# Fitting a nanobody to the N-terminal cyclin domain of human Cyclin-T2

This site on human Cyclin-T2 mixes charged, polar and greasy groups across a helical face and an adjoining loop. A binder has to cover the hydrocarbon while giving the polar groups something in return for the water they lose. All structures and binding outcomes below were computed, and none was measured.

Target sequence: FFTREQLENTPSRRCGVEADKELSCRQQAANLIQEMGQRLNVSQLTINTAIVYMHRFYMHHSFTKFNKNIISSTALFLAAKVEEQARKLEHVIKVAHACLHPLEPLLDTKCDAYLQQTQELVILETIMLQTLGFEI

Starting nanobody: EVQLVESGGGLVQPGGSLRLSCAASGFTFSSSDVIGWVRRAPGKGEELVARIFLIVGETSYADSVKGRFTISADISKNTAYLQMNSLRVEDTAVYYCAKLRSIMFYDSDGETYWGQGTLVTVSS

A model of the two together, with the target as the first chain:
Amino acid sequence: FFTREQLENTPSRRCGVEADKELSCRQQAANLIQEMGQRLNVSQLTINTAIVYMHRFYMHHSFTKFNKNIISSTALFLAAKVEEQARKLEHVIKVAHACLHPLEPLLDTKCDAYLQQTQELVILETIMLQTLGFEI
Amino acid sequence: EVQLVESGGGLVQPGGSLRLSCAASGFTFSSSDVIGWVRRAPGKGEELVARIFLIVGETSYADSVKGRFTISADISKNTAYLQMNSLRVEDTAVYYCAKLRSIMFYDSDGETYWGQGTLVTVSS
Repeated sequence: FFTREQLENTPSRRCGVEADKELSCRQQAANLIQEMGQRLNVSQLTINTAIVYMHRFYMHHSFTKFNKNIISSTALFLAAKVEEQARKLEHVIKVAHACLHPLEPLLDTKCDAYLQQTQELVILETIMLQTLGFEI
Repeated sequence: EVQLVESGGGLVQPGGSLRLSCAASGFTFSSSDVIGWVRRAPGKGEELVARIFLIVGETSYADSVKGRFTISADISKNTAYLQMNSLRVEDTAVYYCAKLRSIMFYDSDGETYWGQGTLVTVSS
């Protein structure tokens, strides 16, 4: 957990994000993780672990730099592996797309957009592991 | 003015090597940048041959060049490189350096920069 002083001096605050906007971003990311986790049928423990990973990530990085939607997917993908409820990366990406774009066609996993998401999510998982201090 | 300037192209024999350079001017590379090399051969479309994510140094390559080409960057010199070994006639193309979009960073969504290209000709 984080001290009150740490929460008042986040990278986002230092980048000019107001406190209420940062709180809103954190709540949006947490809500997205909850929805994705339910759709992926992982435990509430896994969901909570992912939410903690997201909060810890954004104690080291700014919401103005890292896209909270792909960070949410990455945190859940990692947490599922840590909690022994691993899900295929394709399934995580499809569920994320459905949660973010409920009125749009399902994501075509043979298109370039899916391939880019796959490659970048793996890279972002590495960044998250480094940020959180995990051994590789 | 924001520019990417390629150099190092030229005429080379099959089996030879070239090293392309891409110098940034008017801006500096940051850890959030993704740099790539795209080539266009006569009568063919564009092919992304190599890409480097500067934040972790992770690279990816087209199947056509794996094991022969190596992308790298020296942030202190504001320059990216493409080392091309074991060149083949089919590698003949204009090679463009590009700062590519990335979906993980908000600031990368707004800008893709391209160089003017450097011609690589591989022939006996």

Numbering is sequential along each chain, without an antibody scheme. Each variant was compared with the working design, meaning the best one up to that point.

## CDR2 at the edge of the helix

V56N replaced a CDR2 valine that only grazed target I123, I127 and Q130. It made the nanobody bind better in the prediction. The asparagine settled against target I123, and binder R51 and F53 picked up target Q116, although binder I55, E58 and I103 lost some packing. The gain may reflect this wider shift. V56N was carried forward.

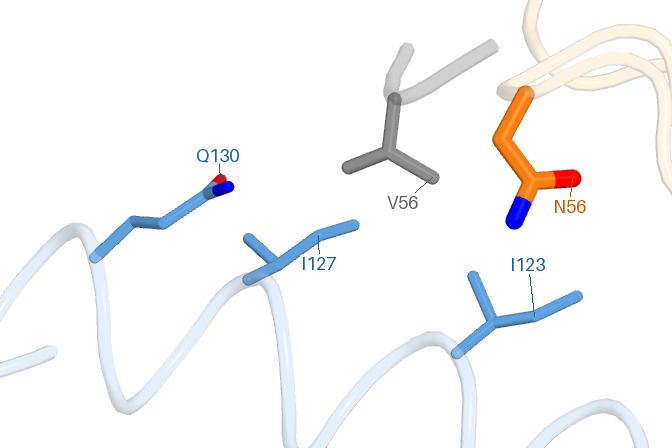
V56N near target I123, I127 and Q130, with the old side chain gray, the new one orange and target residues blue. Only one of the repeated predictions is pictured each time, with dashes for its possible hydrogen bonds; the description keeps to bonds found in a majority of the models.

## CDR3 between the helices and the loop

I103Y changed an isoleucine that lay against target I70 and Q117, with backbone hydrogen bonds to N67 and E120. Predicted binding was equivalent, so the working design stayed. Tyrosine kept those bonds and traded target I70 for packing against A113 and E120, apparently an even exchange.

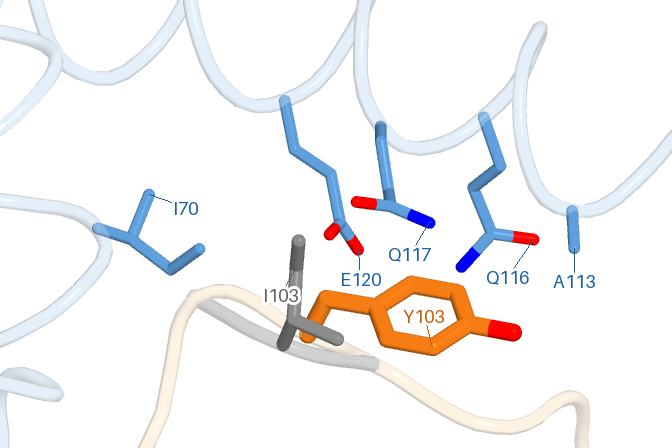
I103Y with target I70, A113, Q116, Q117 and E120.

Y106P removed a tyrosine that touched target T64 and N67 and made a backbone hydrogen bond with K65. The modelled grip was about the same, and the variant was set aside. Proline, which has no backbone NH, lost that bond but lay along target T64 through N67, which probably compensated.

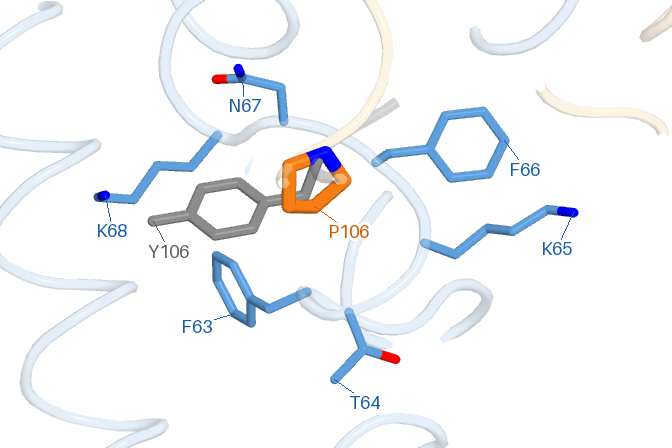
Y106P beside the target stretch from F63 to K68.

S102Y/F105H changed a serine hydrogen-bonded to target E120 and a phenylalanine resting on target K65 and F66. Predicted affinity fell sharply, and the nanobody could not be placed reliably. Crowding at 102 or lost hydrophobic contact at 105 could be responsible, but the pair did not separate them.

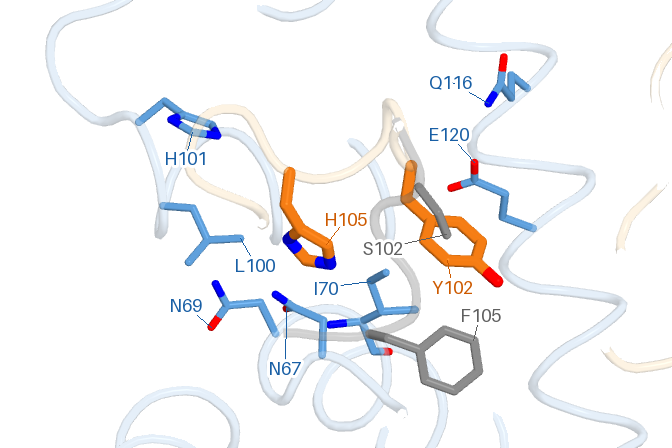
S102Y/F105H, with the old binder laid onto the new pose, near target residues including N67, I70, Q116 and E120.

M104F replaced a methionine that nestled against target E120, I123 and L124 and paired its backbone with that of N67. The result was a large predicted loss in binding, with no dependable bound arrangement. A rigid ring probably could not fit where the flexible chain had.

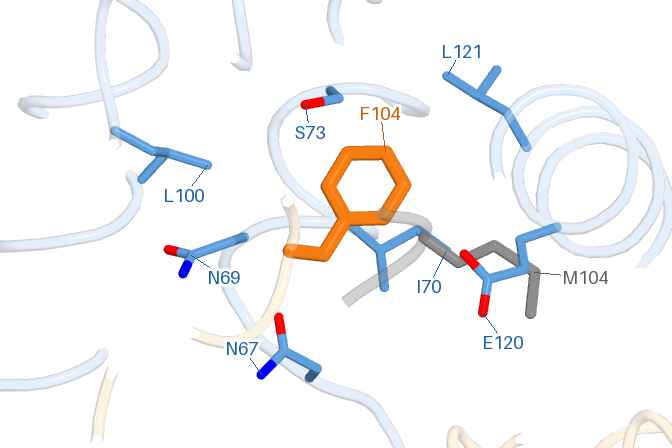
M104F, with the old binder laid onto the new pose, near target residues including N67, I70, E120 and L121.

I103Y/Y106P combined two earlier substitutions, removing the isoleucine on target I70 and Q117 and the tyrosine on target T64 and N67. Together they made predicted binding slightly better. Binder Y103 lay against target Q117 and E120, while P106 followed target T64 through N67. Neither had helped alone, and the contacts did not explain the difference. Both joined the working design.

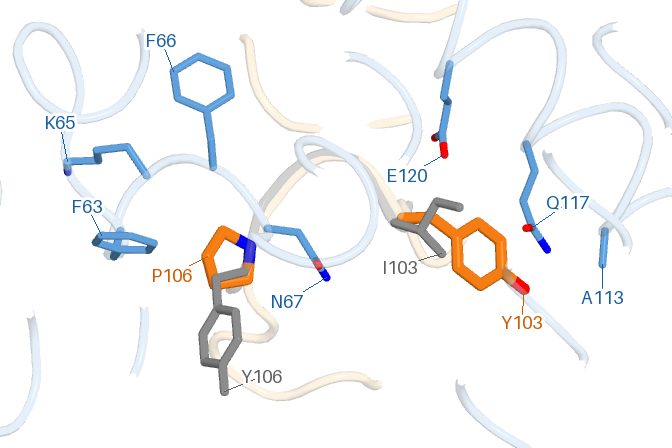
I103Y/Y106P with target residues including K65, F66, N67, Q117 and E120.

## Around target E120 and the neighboring loop

F53Y added a hydroxyl to a CDR2 ring that touched target Q116, Q119, E120 and I123. It yielded a tighter predicted binder and was kept. The ring left target Q116 but held its other contacts and hydrogen-bonded to E120, as did the backbone of binder M104. Supplying partners to this carboxylate probably accounted for the gain.

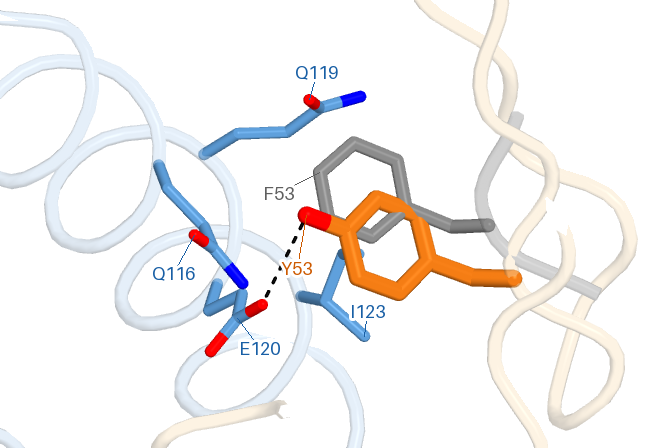
F53Y with target Q116, Q119, E120 and I123.

P106L replaced the proline lying along target T64 through N67. The modelled grip worsened. Leucine restored the backbone bond with target K65 but missed T64, which both tyrosine and proline had touched. Binder I55 also left target F66, and binder S102 lost its bond to target E120. A ring may simply fit this loop better.

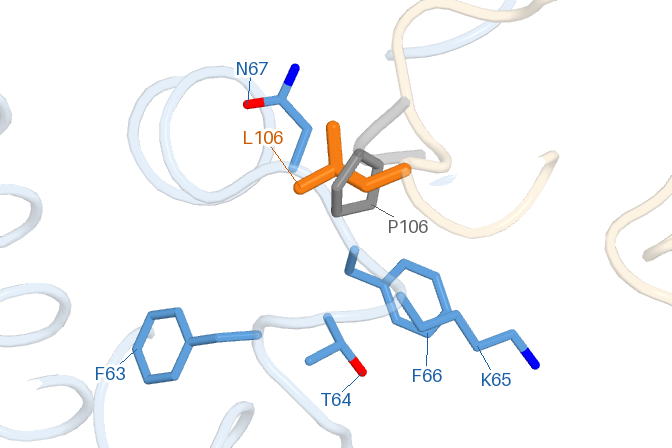
P106L beside target F63 through N67.

T59R/M104Y changed a CDR2 threonine whose backbone bonded to target Q119, along with the methionine on target E120, I123 and L124. Predicted affinity dropped steeply, leaving no trustworthy pose. Given M104F, the ring at 104 was the likelier cause, though T59R was never tested alone.

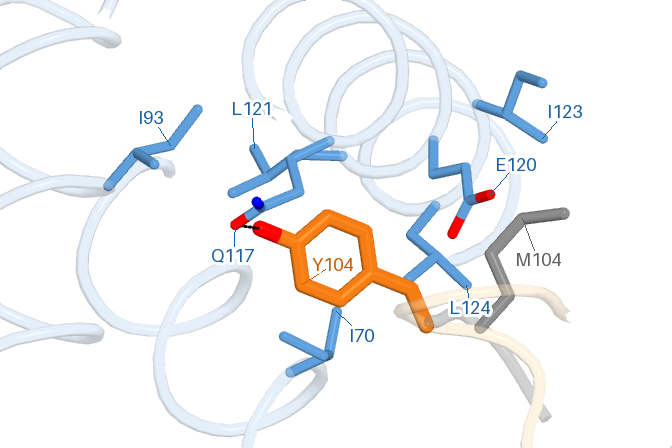
M104Y with target residues including I70, E120, I123 and L124.

S102L/F105Q replaced the serine bonded to target E120 and the phenylalanine on target F66. Computed binding suffered a large loss, and the placement became uncertain. Like the earlier pair here, it enlarged 102 and made 105 more polar, so either change could have done the damage.

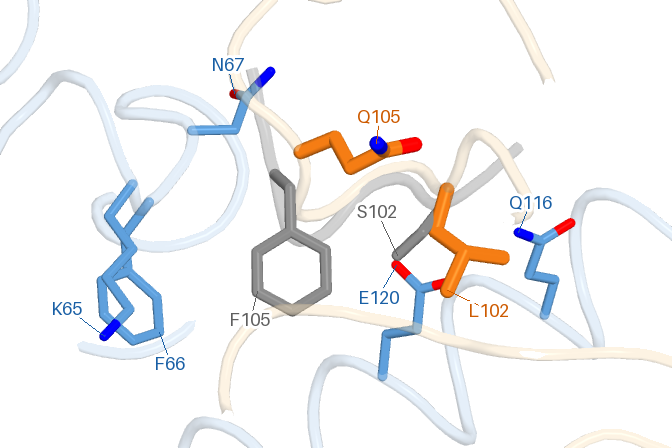
S102L/F105Q with target K65, F66, N67, Q116 and E120.

## Along target Q116 and Q119

R101E reversed the charge of a CDR3 residue whose backbone bonded to target Q116. The nanobody was predicted to bind about as before, and arginine stayed. The backbone bond survived, suggesting that the side chain mattered little. Binder S102 lost its bond to target E120 without evident cost.

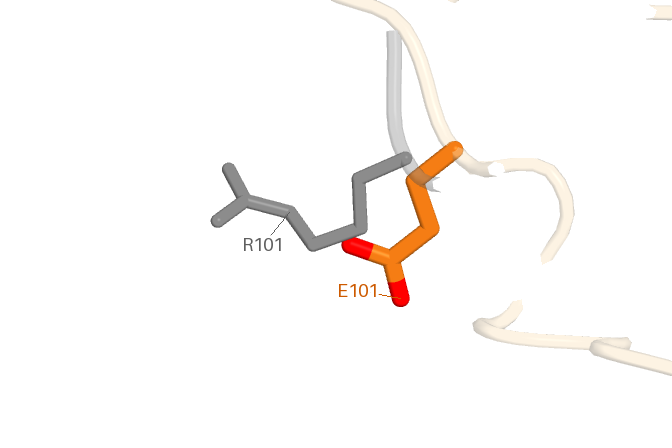
R101E, with no target residue close enough to draw.

R51N shortened a CDR2 arginine that formed a salt bridge with target D112 and leaned on Q116. It yielded a looser predicted binder. Asparagine made no lasting contact, and binder T59 lost its backbone bond to target Q119. Reach and positive charge probably both counted.

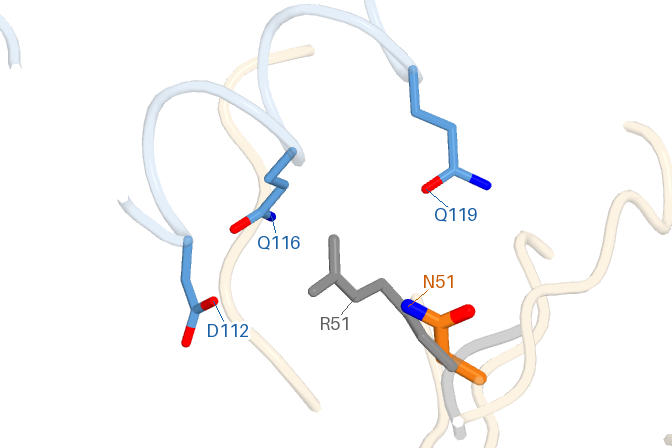
R51N with target D112, Q116 and Q119.

Y53Q removed the tyrosine that covered target Q119, E120 and I123 and hydrogen-bonded to E120. The modelled grip was far worse, with no reliable pose. Glutamine can donate a hydrogen bond, so the missing ring was the likely problem.

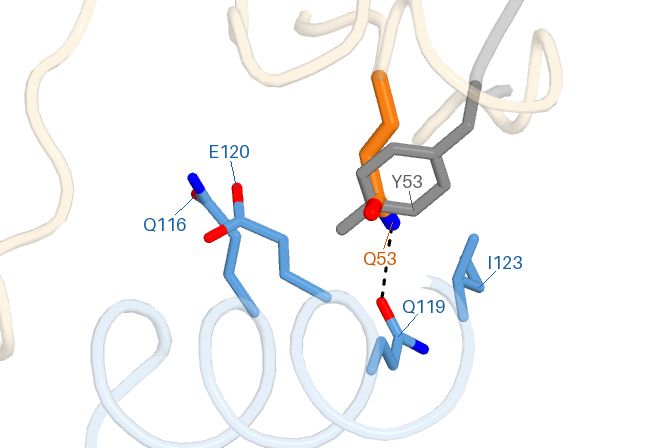
Y53Q with target Q116, Q119, E120 and I123.

Y53S put a small hydroxyl side chain in place of the same tyrosine. Predicted affinity went far down, and the complex was poorly defined. Serine presumably could neither cover the helix nor carry its hydroxyl as far.

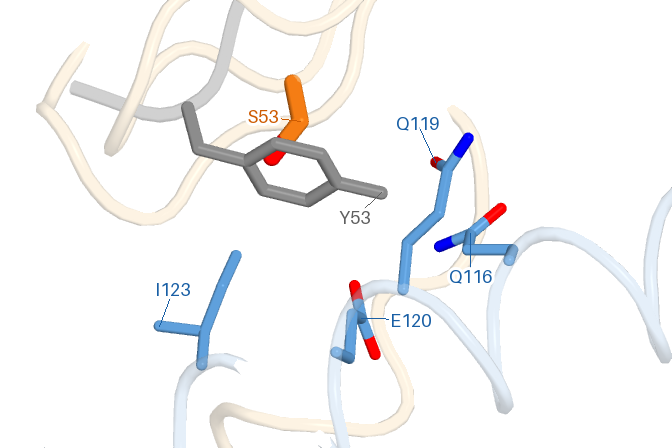
Y53S beside target Q116, Q119, E120 and I123.

Y53K placed a positive charge where that tyrosine had met target E120. It brought a large predicted loss and no convincing docked position. Opposite charge apparently could not replace the flat surface shared by phenylalanine and tyrosine.

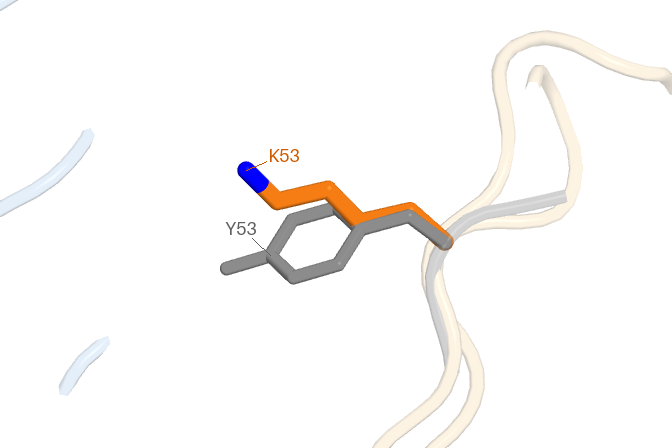
Y53K, with the old binder laid onto the new pose and no target residue close enough to draw.

## CDR1 and CDR3 side chains

S31D changed a CDR1 serine that just brushed target K65. It made predicted binding slightly better and was carried forward. Aspartate formed a salt bridge with that lysine, and competition from water may explain why the benefit was small.

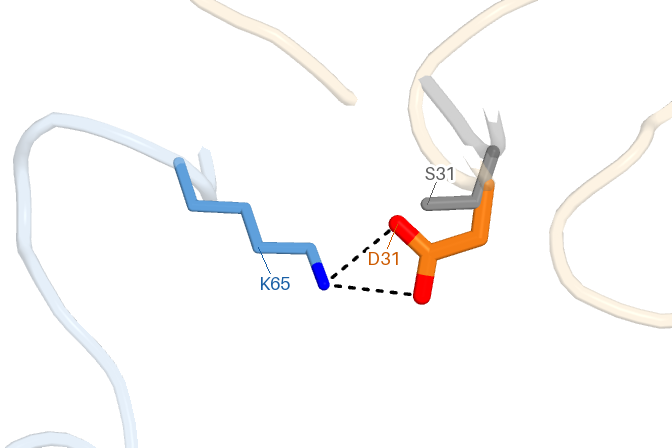
S31D with target K65.

Y103K replaced the tyrosine spread over target Q116, Q117 and E120. It gave a looser binder in the prediction. Lysine lost that packing and the backbone bond to target E120, making only a backbone bond to N67, while several CDR2 contacts also slipped. Isoleucine and tyrosine probably served better by offering more substantial nonpolar surface.

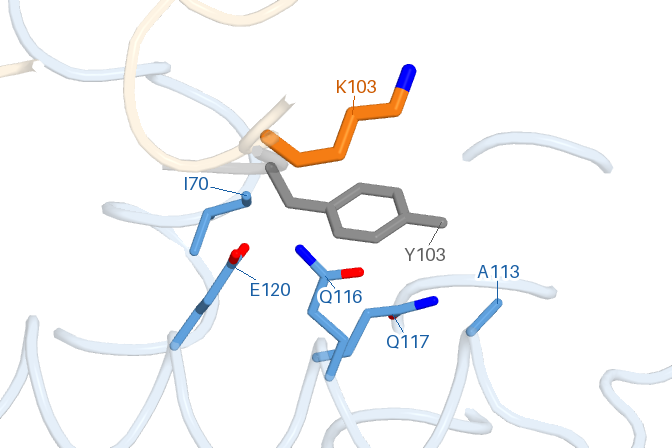
Y103K with target I70, A113, Q116, Q117 and E120.

R101K kept the charge of the arginine whose backbone bonded to target Q116. The modelled grip was about the same, so the working design stood. That bond persisted, and new contacts from binder S60 to target Q119 and binder Y103 to target I70 brought no clear benefit. This again suggested a backbone role for 101.

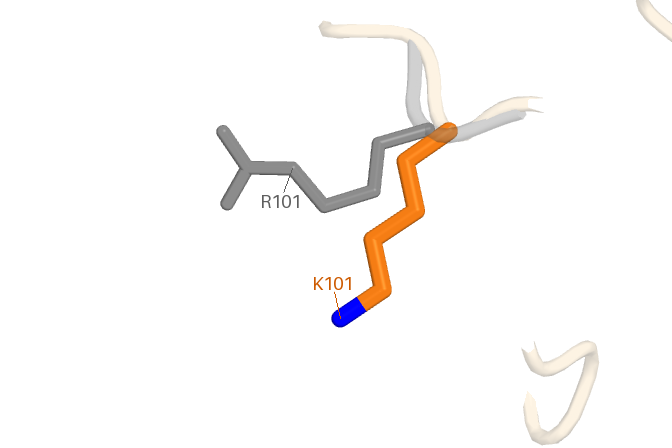
R101K, with no target residue near enough to show.

## The whole interface

The best design carried S31D/F53Y/V56N/I103Y/Y106P. Its predicted binding ranked far above that of the start, and its interface was modelled with confidence.

Final sequence: EVQLVESGGGLVQPGGSLRLSCAASGFTFSDSDVIGWVRRAPGKGEELVARIYLINGETSYADSVKGRFTISADISKNTAYLQMNSLRVEDTAVYYCAKLRSYMFPDSDGETYWGQGTLVTVSS

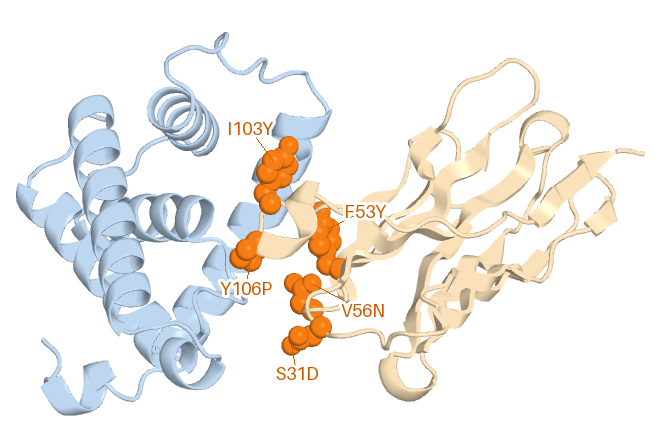
The final complex, with the target pale blue, the binder pale orange and side chains that differ from the start as orange spheres.

The predictions favor a binder that surrounds target E120 with hydrogen-bond donors while covering the nearby I123 and L124. On the nanobody, that means an aromatic ring at 53, preferably tyrosine, a flexible methionine at 104, and tyrosine or isoleucine at 103. Around this core they favor arginine at 51, asparagine over valine at 56, and aspartate at 31 facing target K65. Proline or tyrosine suits 106, with a slight edge for proline paired with Y103, while 101 accepts either charge.

They disfavor nonaromatic polar residues at 53, aromatic rings at 104, lysine at 103, leucine at 106 and a short neutral side chain at 51. Keeping binder S102 small and F105 hydrophobic is the cautious choice, although those two were only ever changed together.